Mutating a minibinder against a Roseobacteraceae Tat pathway signal sequence domain protein

The target was a Tat pathway signal sequence domain protein from Roseobacteraceae.

Target sequence: MQPYRHIGACLATAAAVLFGTAAQAQEATPPAGVALELNAADLVGEACRITFVATNTGTAPIDRAVYETVLFGADGGVMMLTLFDFGSLPAGVPRVRQFQIADTACGRIGSLLINGAGTCTVEGADSDVCAKGLATSSRLNIGLQG

Starting binder sequence: MEIKYIKKVILKDVSMYVLKLDGKLYLNGAFYDEKTDIGMVYFLRIKESHLELVEKLEEKFKDIVKNAKDSELYDKLMKAFKEFVEEIKKE

Here is the predicted structure of the unmutated complex.
């Protein structure tokens, strides 16, 4: 009853498979860094509340990630420059971070540019992972680049 | 377009920048409210005559961060900033 078939042919392979594959840290994930998604922009009172989803795509927790961000107006001119402090980002866990832009209707914002990491600390030391490993995306007509 | 930083102040739950953009002077920064987990960003046009007031605000922020209880920090920083904004408007 278990005519598995015709398996005999494939047994020539020693499949002495390198058991190291399990130990190779099957890191098919992207390089360590931050995946930053512009998720929503909502008018709250007279402020535009911007919602980001930030995911630490590495294996070490990020103690603090602060991004220097340029906001461009709908006319393409620089509207403001600010630091968005995303705080700590545990490895592999998406975090929602929200910021309100005072006295600014959301329609006035054309796009955002992550100009660099103002602060990036990993395990108590400065790191370049926040900038070098940055991947940006947007669910909105407001673009996010960097 | 060229952004020139003149002053950068980064403290607990508040940041303040003085920058020049296209020949105009601005005060920019954020207040972070630990209770709501929301950062409130500000960007304010200022004049060179206001720079002395900005230095006073910086010192007031430093004093508040040093002396205030964590539970009072955001409110005291916001109060100091609002008083500064009212002073700017008088001119």
């Amino acid at each position: 009853m278990q005519p598995y078939r015709h398996i005999g042919a494939c047994l020539a392979t020693a499949a002495a498979v390198l058991f190291g594959t399990a130990a190779q840290a099957q890191e098919a994930t992207p390089p360590a860094g931050v995946a930053l998604e512009l998720n929503a922009a909502d008018l709250v009172g007279e402020a535009c509340r911007i919602t980001f989803v930030a995911t630490n795509t590495g294996t070490a927790p990020i103690d603090r990630a602060v991004y220097e961000t340029v906001l461009f107006g709908a006319d393409g001119g620089v509207m403001m420059l600010t630091l968005f402090d995303f705080g700590s980002l545990p490895a592999g866990v998406p975090r929602v971070r929200q910021f309100q832009i005072a006295d600014t209707a959301c329609g006035r914002i054309g796009s955002l540019l992550i100009n660099g990491a103002g602060t990036c600390t990993v395990e108590g030391a400065d790191s370049d992972v926040c900038a070098k490993g940055l991947a940006t995306s947007s669910r909105l007509n407001i673009g996010l680049q960097g | 377009m060229e952004i020139k930083y003149i002053k950068k102040v980064i403290l607990k739950d508040v940041s303040m920048y003085v920058l020049k953009l296209d020949g105009k002077l601005y005060l920019n920064g954020a207040f972070y409210d630990e209770k709501t987990d929301i950062g409130m960003v500000y960007f304010l046009r200022i004049k060179e005559s206001h720079l002395e007031l900005v230095e006073k605000l910086e010192e007031k922020f430093k004093d508040i961060v040093k002396n205030a209880k964590d539970s009072e920090l955001y409110d005291k920083l916001m109060k100091a900033f609002k008083e500064f904004v009212e002073e700017i408007k008088k001119e």

All structures and effects on binding described here were computational predictions, not measurements.

The binder bearing K8→R was predicted to perform like the starting design, which served as the first reference. K8, on the binder's first strand, had no consistent contact with the target, whereas arginine reached the backbone of target G118 and formed a hydrogen bond. Such a bond may gain little over the bonds to water it replaces. The mutation was not kept.

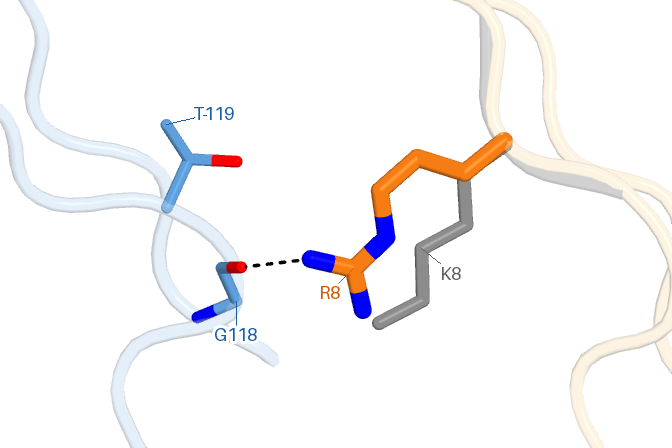
Binder K8→R beside target G118 and T119, with the old binder laid onto the new pose, the old side chain gray, the new one orange and target residues blue. The close-ups each come from a single predicted structure, whose polar contacts are dashed; the text follows the consensus of the predictions, so the two can differ.

Once I38→K was introduced, the modelled interaction with the target weakened. I38, on the binder's fourth strand, had rested against target Q98 and Q100. The lysine mutant could not be placed reliably on the target, so its contacts were unknown. A flexible, charged side chain was plausibly a poor substitute for a compact nonpolar one, and isoleucine stayed.

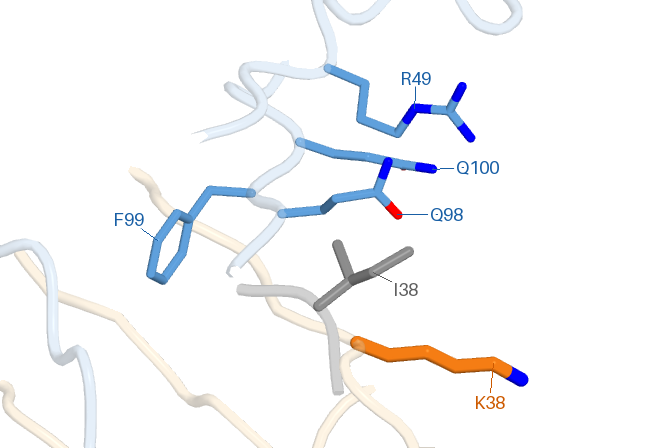
Binder I38→K with target R49, Q98, F99 and Q100.

Predicted affinity following I38→L decreased relative to the reference. Again, a well-defined fit against target Q98 and Q100 gave way to an uncertain pose. Leucine matches isoleucine in size and nonpolar character but branches one carbon farther from the backbone, which suggested that shape, or isoleucine's greater preference for strands, mattered here. The reference was unchanged.

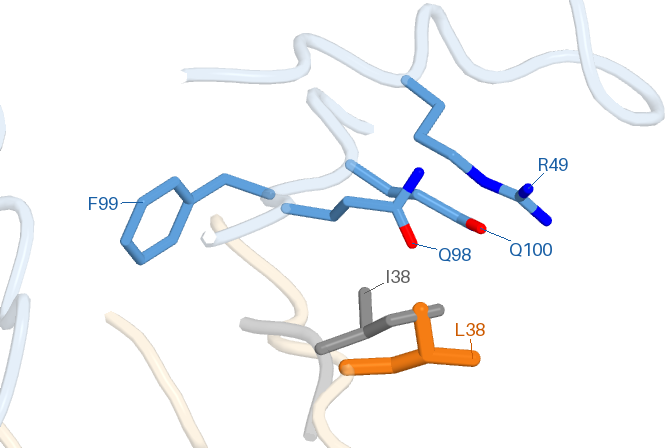
Binder I38→L, laid onto the earlier design's pose, with target R49, Q98, F99 and Q100.

The mutant carrying F43→M was computed to bind about as well as the reference. F43, farther along the binder's fourth strand, lay against target M80. Methionine preserved that nonpolar contact and also reached target L81. The aromatic ring therefore seemed dispensable, but the wider contact brought no clear benefit and the mutation was set aside.

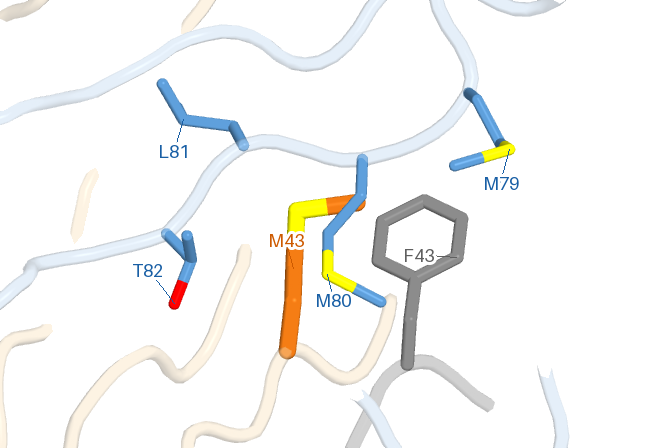
Binder F43→M with target M79, M80, L81 and T82.

With F43→P in place, the predicted interaction strengthened. Proline sat against target M80 as phenylalanine had, but its neighbors adjusted: binder Y42 gained contact with target A102, while binder V41 lost its packing against target T82 and I101. Since phenylalanine, methionine and proline all reached M80, the benefit may have come from proline's ring restricting the backbone and reseating this part of the strand. This mutant became the reference.

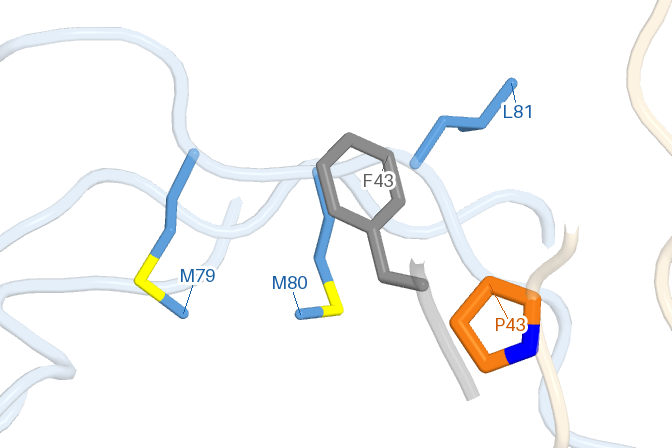
Binder F43→P with target M79, M80 and L81.

Computed affinity after I38→A fell below that of the new reference. Alanine's lone methyl group did not maintain isoleucine's contacts with target Q98 and Q100. Elsewhere, binder M1 met target F72 and binder Y26 met target L81, but these additions apparently did not repay the loss on the fourth strand. The mutation was dropped.

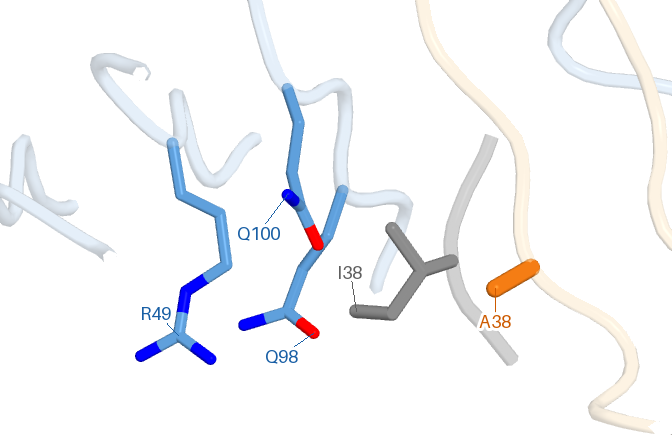
Binder I38→A with target R49, Q98 and Q100.

The binder bearing K8→R, now alongside P43, outperformed the reference by a wide margin in the prediction. In this reference, binder K8 hydrogen-bonded to the backbone of target G118. Arginine instead lay against target L83, and the pose shifted. Binder I10 left target R64 and T119 for G118, binder S15 met target L83, and binder Y17 gained a hydrogen bond to target E68, while binder M1 lost contact with target V70. The gain probably reflected this broader rearrangement, with arginine's long side chain serving as a packing surface. A mutation that had been neutral in the starting design thus helped in a different background, and it was carried forward.

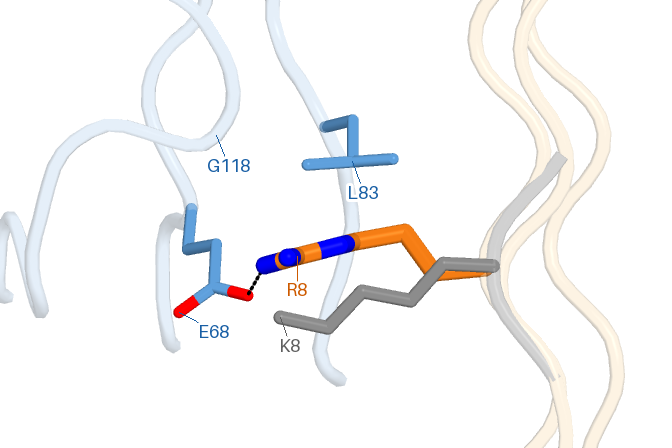
Binder K8→R with target E68, L83 and G118, the old binder laid onto the new pose.

Once Y17→N was introduced, the modelled interaction grew stronger. Y17, on the binder's second strand, had hydrogen-bonded to target E68 and packed against E68, L81 and L83. Asparagine exchanged these contacts for a hydrogen bond to the backbone of target L81, while binder Y5 settled against target E68 and binder V41 regained target T82. A short amide suits an exposed backbone group, and removing the bulky ring may have let the surrounding residues fit better. N17 joined the reference.

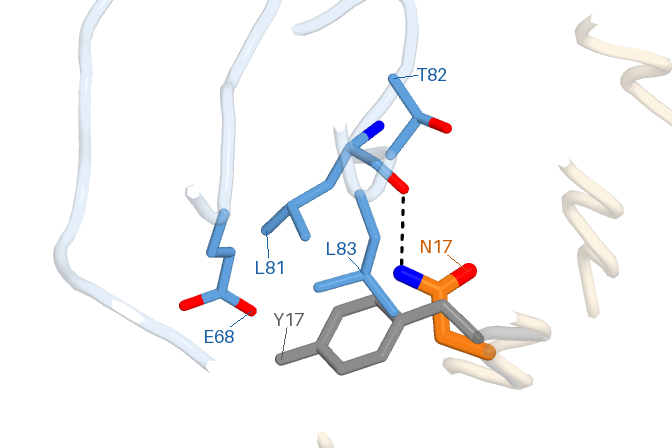
Binder Y17→N with target E68, L81, T82 and L83.

Predicted affinity following I38→S decreased sharply. Isoleucine had been lying against target Q98 and F99, and serine made no lasting contact. The losses extended to the binder's first strand, where R8 lost a salt bridge with target E68 and I10 came away from target V66. A small polar residue apparently could not supply packing that helped to seat the wider interface. I38 was retained.

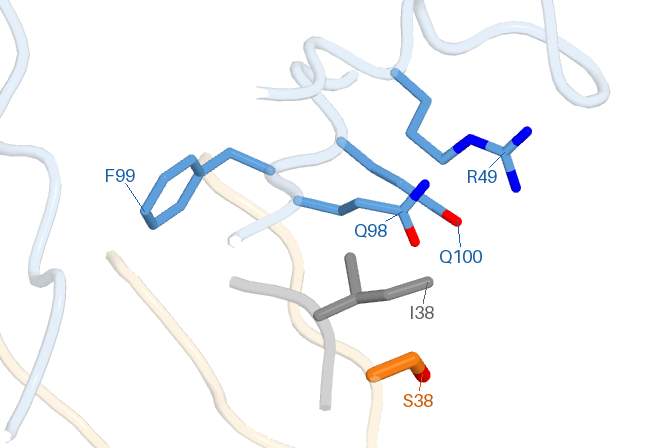
Binder I38→S with target R49, Q98, F99 and Q100.

The mutant carrying M1→H was predicted to underperform the reference. Methionine, in the loop at the binder's N terminus, had rested on target V78, while histidine only grazed target G77 and V78. Its stiffer, more polar ring may have been an awkward neighbor for the nonpolar valine. The mutation was not adopted.

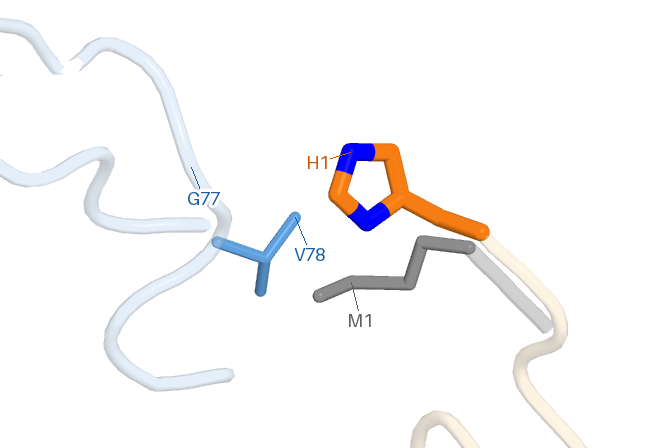
Binder M1→H with target G77 and V78.

When G39→T was introduced, the computed interaction strengthened. Binder G39 already paired with target Q98 and Q100 through backbone hydrogen bonds, as neighboring strands do in a sheet. Threonine kept these bonds and added side-chain packing against target F99, although binder I38 lost that same partner and binder V41 lost target T82 and F84. Threonine branches close to the backbone and favors strands far more than glycine does, so it may have both steadied the pairing and filled unused space. This mutant became the reference.

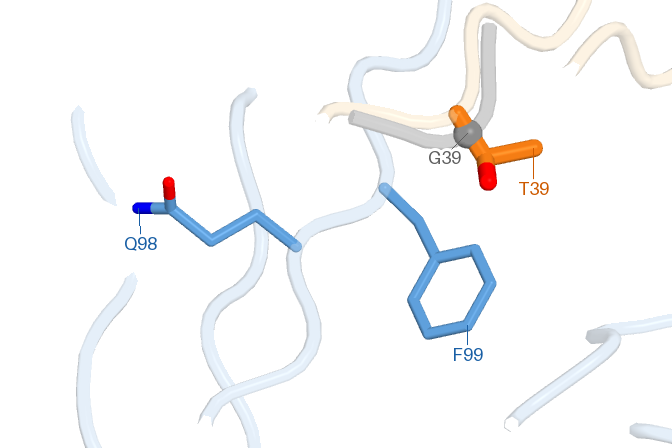
Binder G39→T with target Q98 and F99.

Expected affinity following K12→D was maintained at about the reference level. Lysine and aspartate alike only brushed target R64 from this binder loop. Reversing the charge near an arginine could in principle be attractive, but no salt bridge appeared, perhaps because the position was too peripheral. K12 stayed.

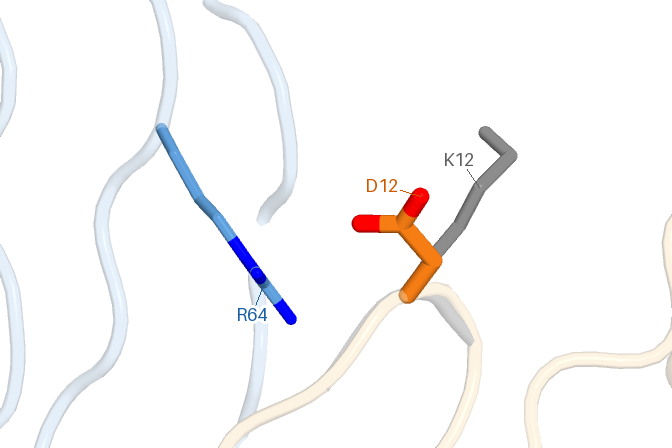
Binder K12→D with target R64.

The binder bearing R8→Q fell far short of the reference in predicted binding. Arginine had packed against target L83, which the shorter glutamine scarcely reached. Binder N17 moved against target L83 and lost its hydrogen bond to the backbone of target L81. Arginine's reach thus seemed to support both its own contact and the placement of the second strand, though its charge could also have contributed. R8 was retained.

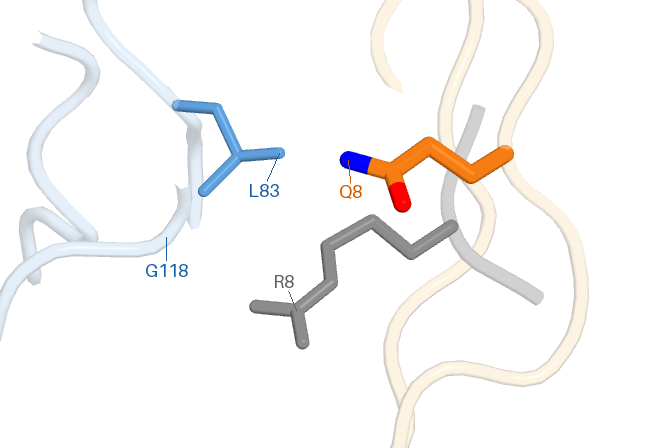
Binder R8→Q with target L83 and G118.

Once E91→D was introduced, the modelled interaction persisted essentially unaltered. Neither residue made a stable contact with the target from the binder's C terminus, so shortening the side chain while keeping its charge had little to act on. The reference remained as it was.

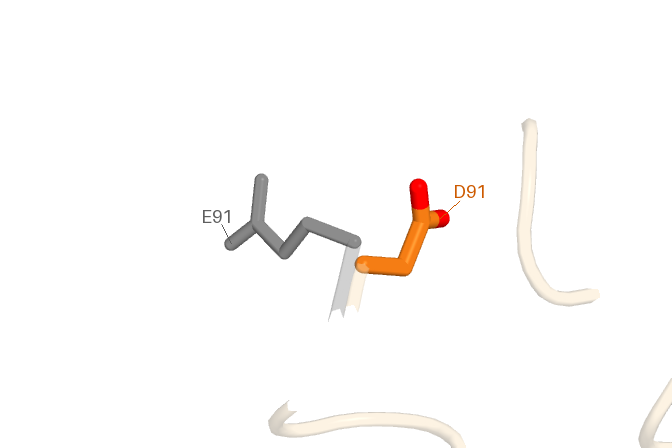
Binder E91→D, with no target residue close enough to be drawn.

Computed affinity after T39→D decreased. Aspartate preserved the backbone bonds to target Q98 and Q100 and the contact with F99, and it added a salt bridge with target R97. The contacts alone did not explain the decline. Aspartate's low preference for strands, or the cost of stripping water from its charge, may have outweighed the new bridge. Threonine was kept.

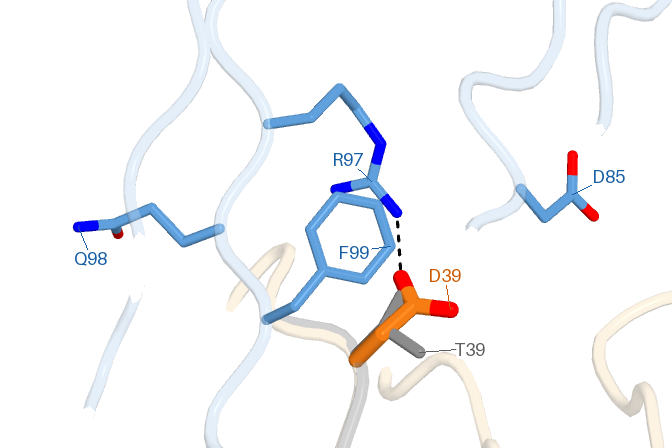
Binder T39→D with target D85, R97, Q98 and F99.

The mutant carrying M16→D was predicted to bind far less well than the reference. M16, on the binder's second strand, had made only glancing contact with target L83. Aspartate had no persistent contact, and binder I10 lost its packing against target G118. These changes seemed small for so large an effect. Methionine may instead have supported the binder's own fold, which a charged residue could have disturbed. The mutation was discarded.

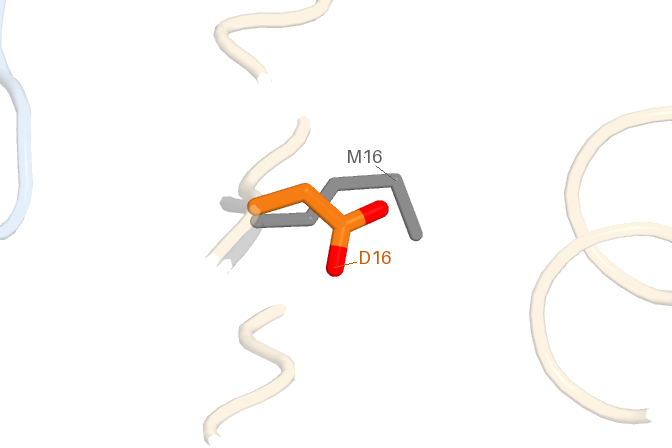
Binder M16→D, with no target residue near enough to be shown.

With M1→G in place, the predicted interaction stayed about the same. Glycine gave up methionine's contact with target V78, but binder L21 took up packing against that residue. This replacement, which had not appeared with histidine, might explain why removing the side chain was tolerated when a polar ring was not. The reference kept M1.

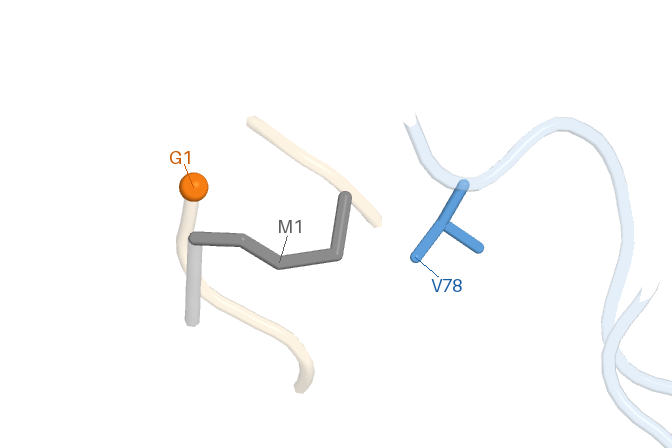
Binder M1→G with target V78.

Modelled affinity following M40→K was maintained. On the binder's fourth strand, both methionine and lysine lay against target Q100. Lysine's long hydrocarbon stem probably offered a similar surface while leaving its charged tip in water. The mutation was not carried forward.

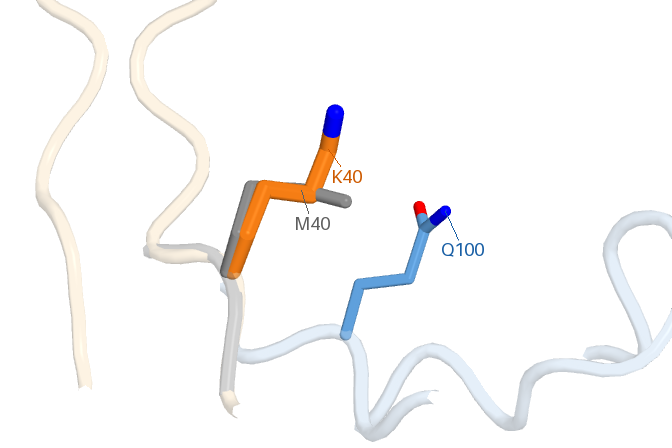
Binder M40→K with target Q100.

The best design overall carried K8→R + Y17→N + G39→T + F43→P. It was predicted to bind far better than the starting design, and its interface was modelled with confidence.

Final binder sequence: MEIKYIKRVILKDVSMNVLKLDGKLYLNGAFYDEKTDITMVYPLRIKESHLELVEKLEEKFKDIVKNAKDSELYDKLMKAFKEFVEEIKKE

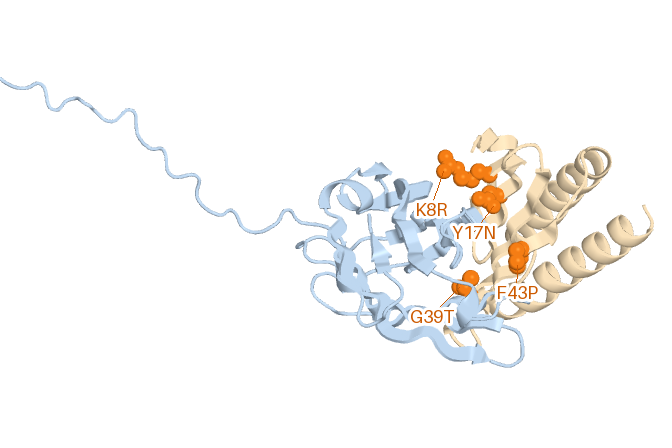
The whole final complex, with the target pale blue, the binder pale orange and the side chains that differ from the start shown as orange spheres.

Taken together, the predictions favored a binder whose fourth strand paired with the target's backbone, through binder T39 and V41 against target Q98, Q100 and A102. Binder position 38 called for isoleucine, which ended up against target R49 and Q98, and even leucine was no substitute. Position 39 did best with a neutral, strand-favoring threonine against target F99, and position 43 with proline against target M80 and I101. Position 40 accepted either of the long side chains tried.

The predictions also favored covering target L81 and L83. This meant arginine at binder position 8, joined by I10 and S15, against target L83, and a short amide at binder position 17, alongside N28, bonding to the backbone of target L81. The binder's nonpolar I3 and L19 also lay against target L81, and its Y5 bonded to target E68, though these positions were never varied. The changes to avoid in the binder were small or charged replacements for I38, glutamine at position 8, histidine at position 1, and aspartate at positions 16 and 39, even where it offered a salt bridge. The mutations tried at binder loop positions 12 and 91 made little difference to predicted binding.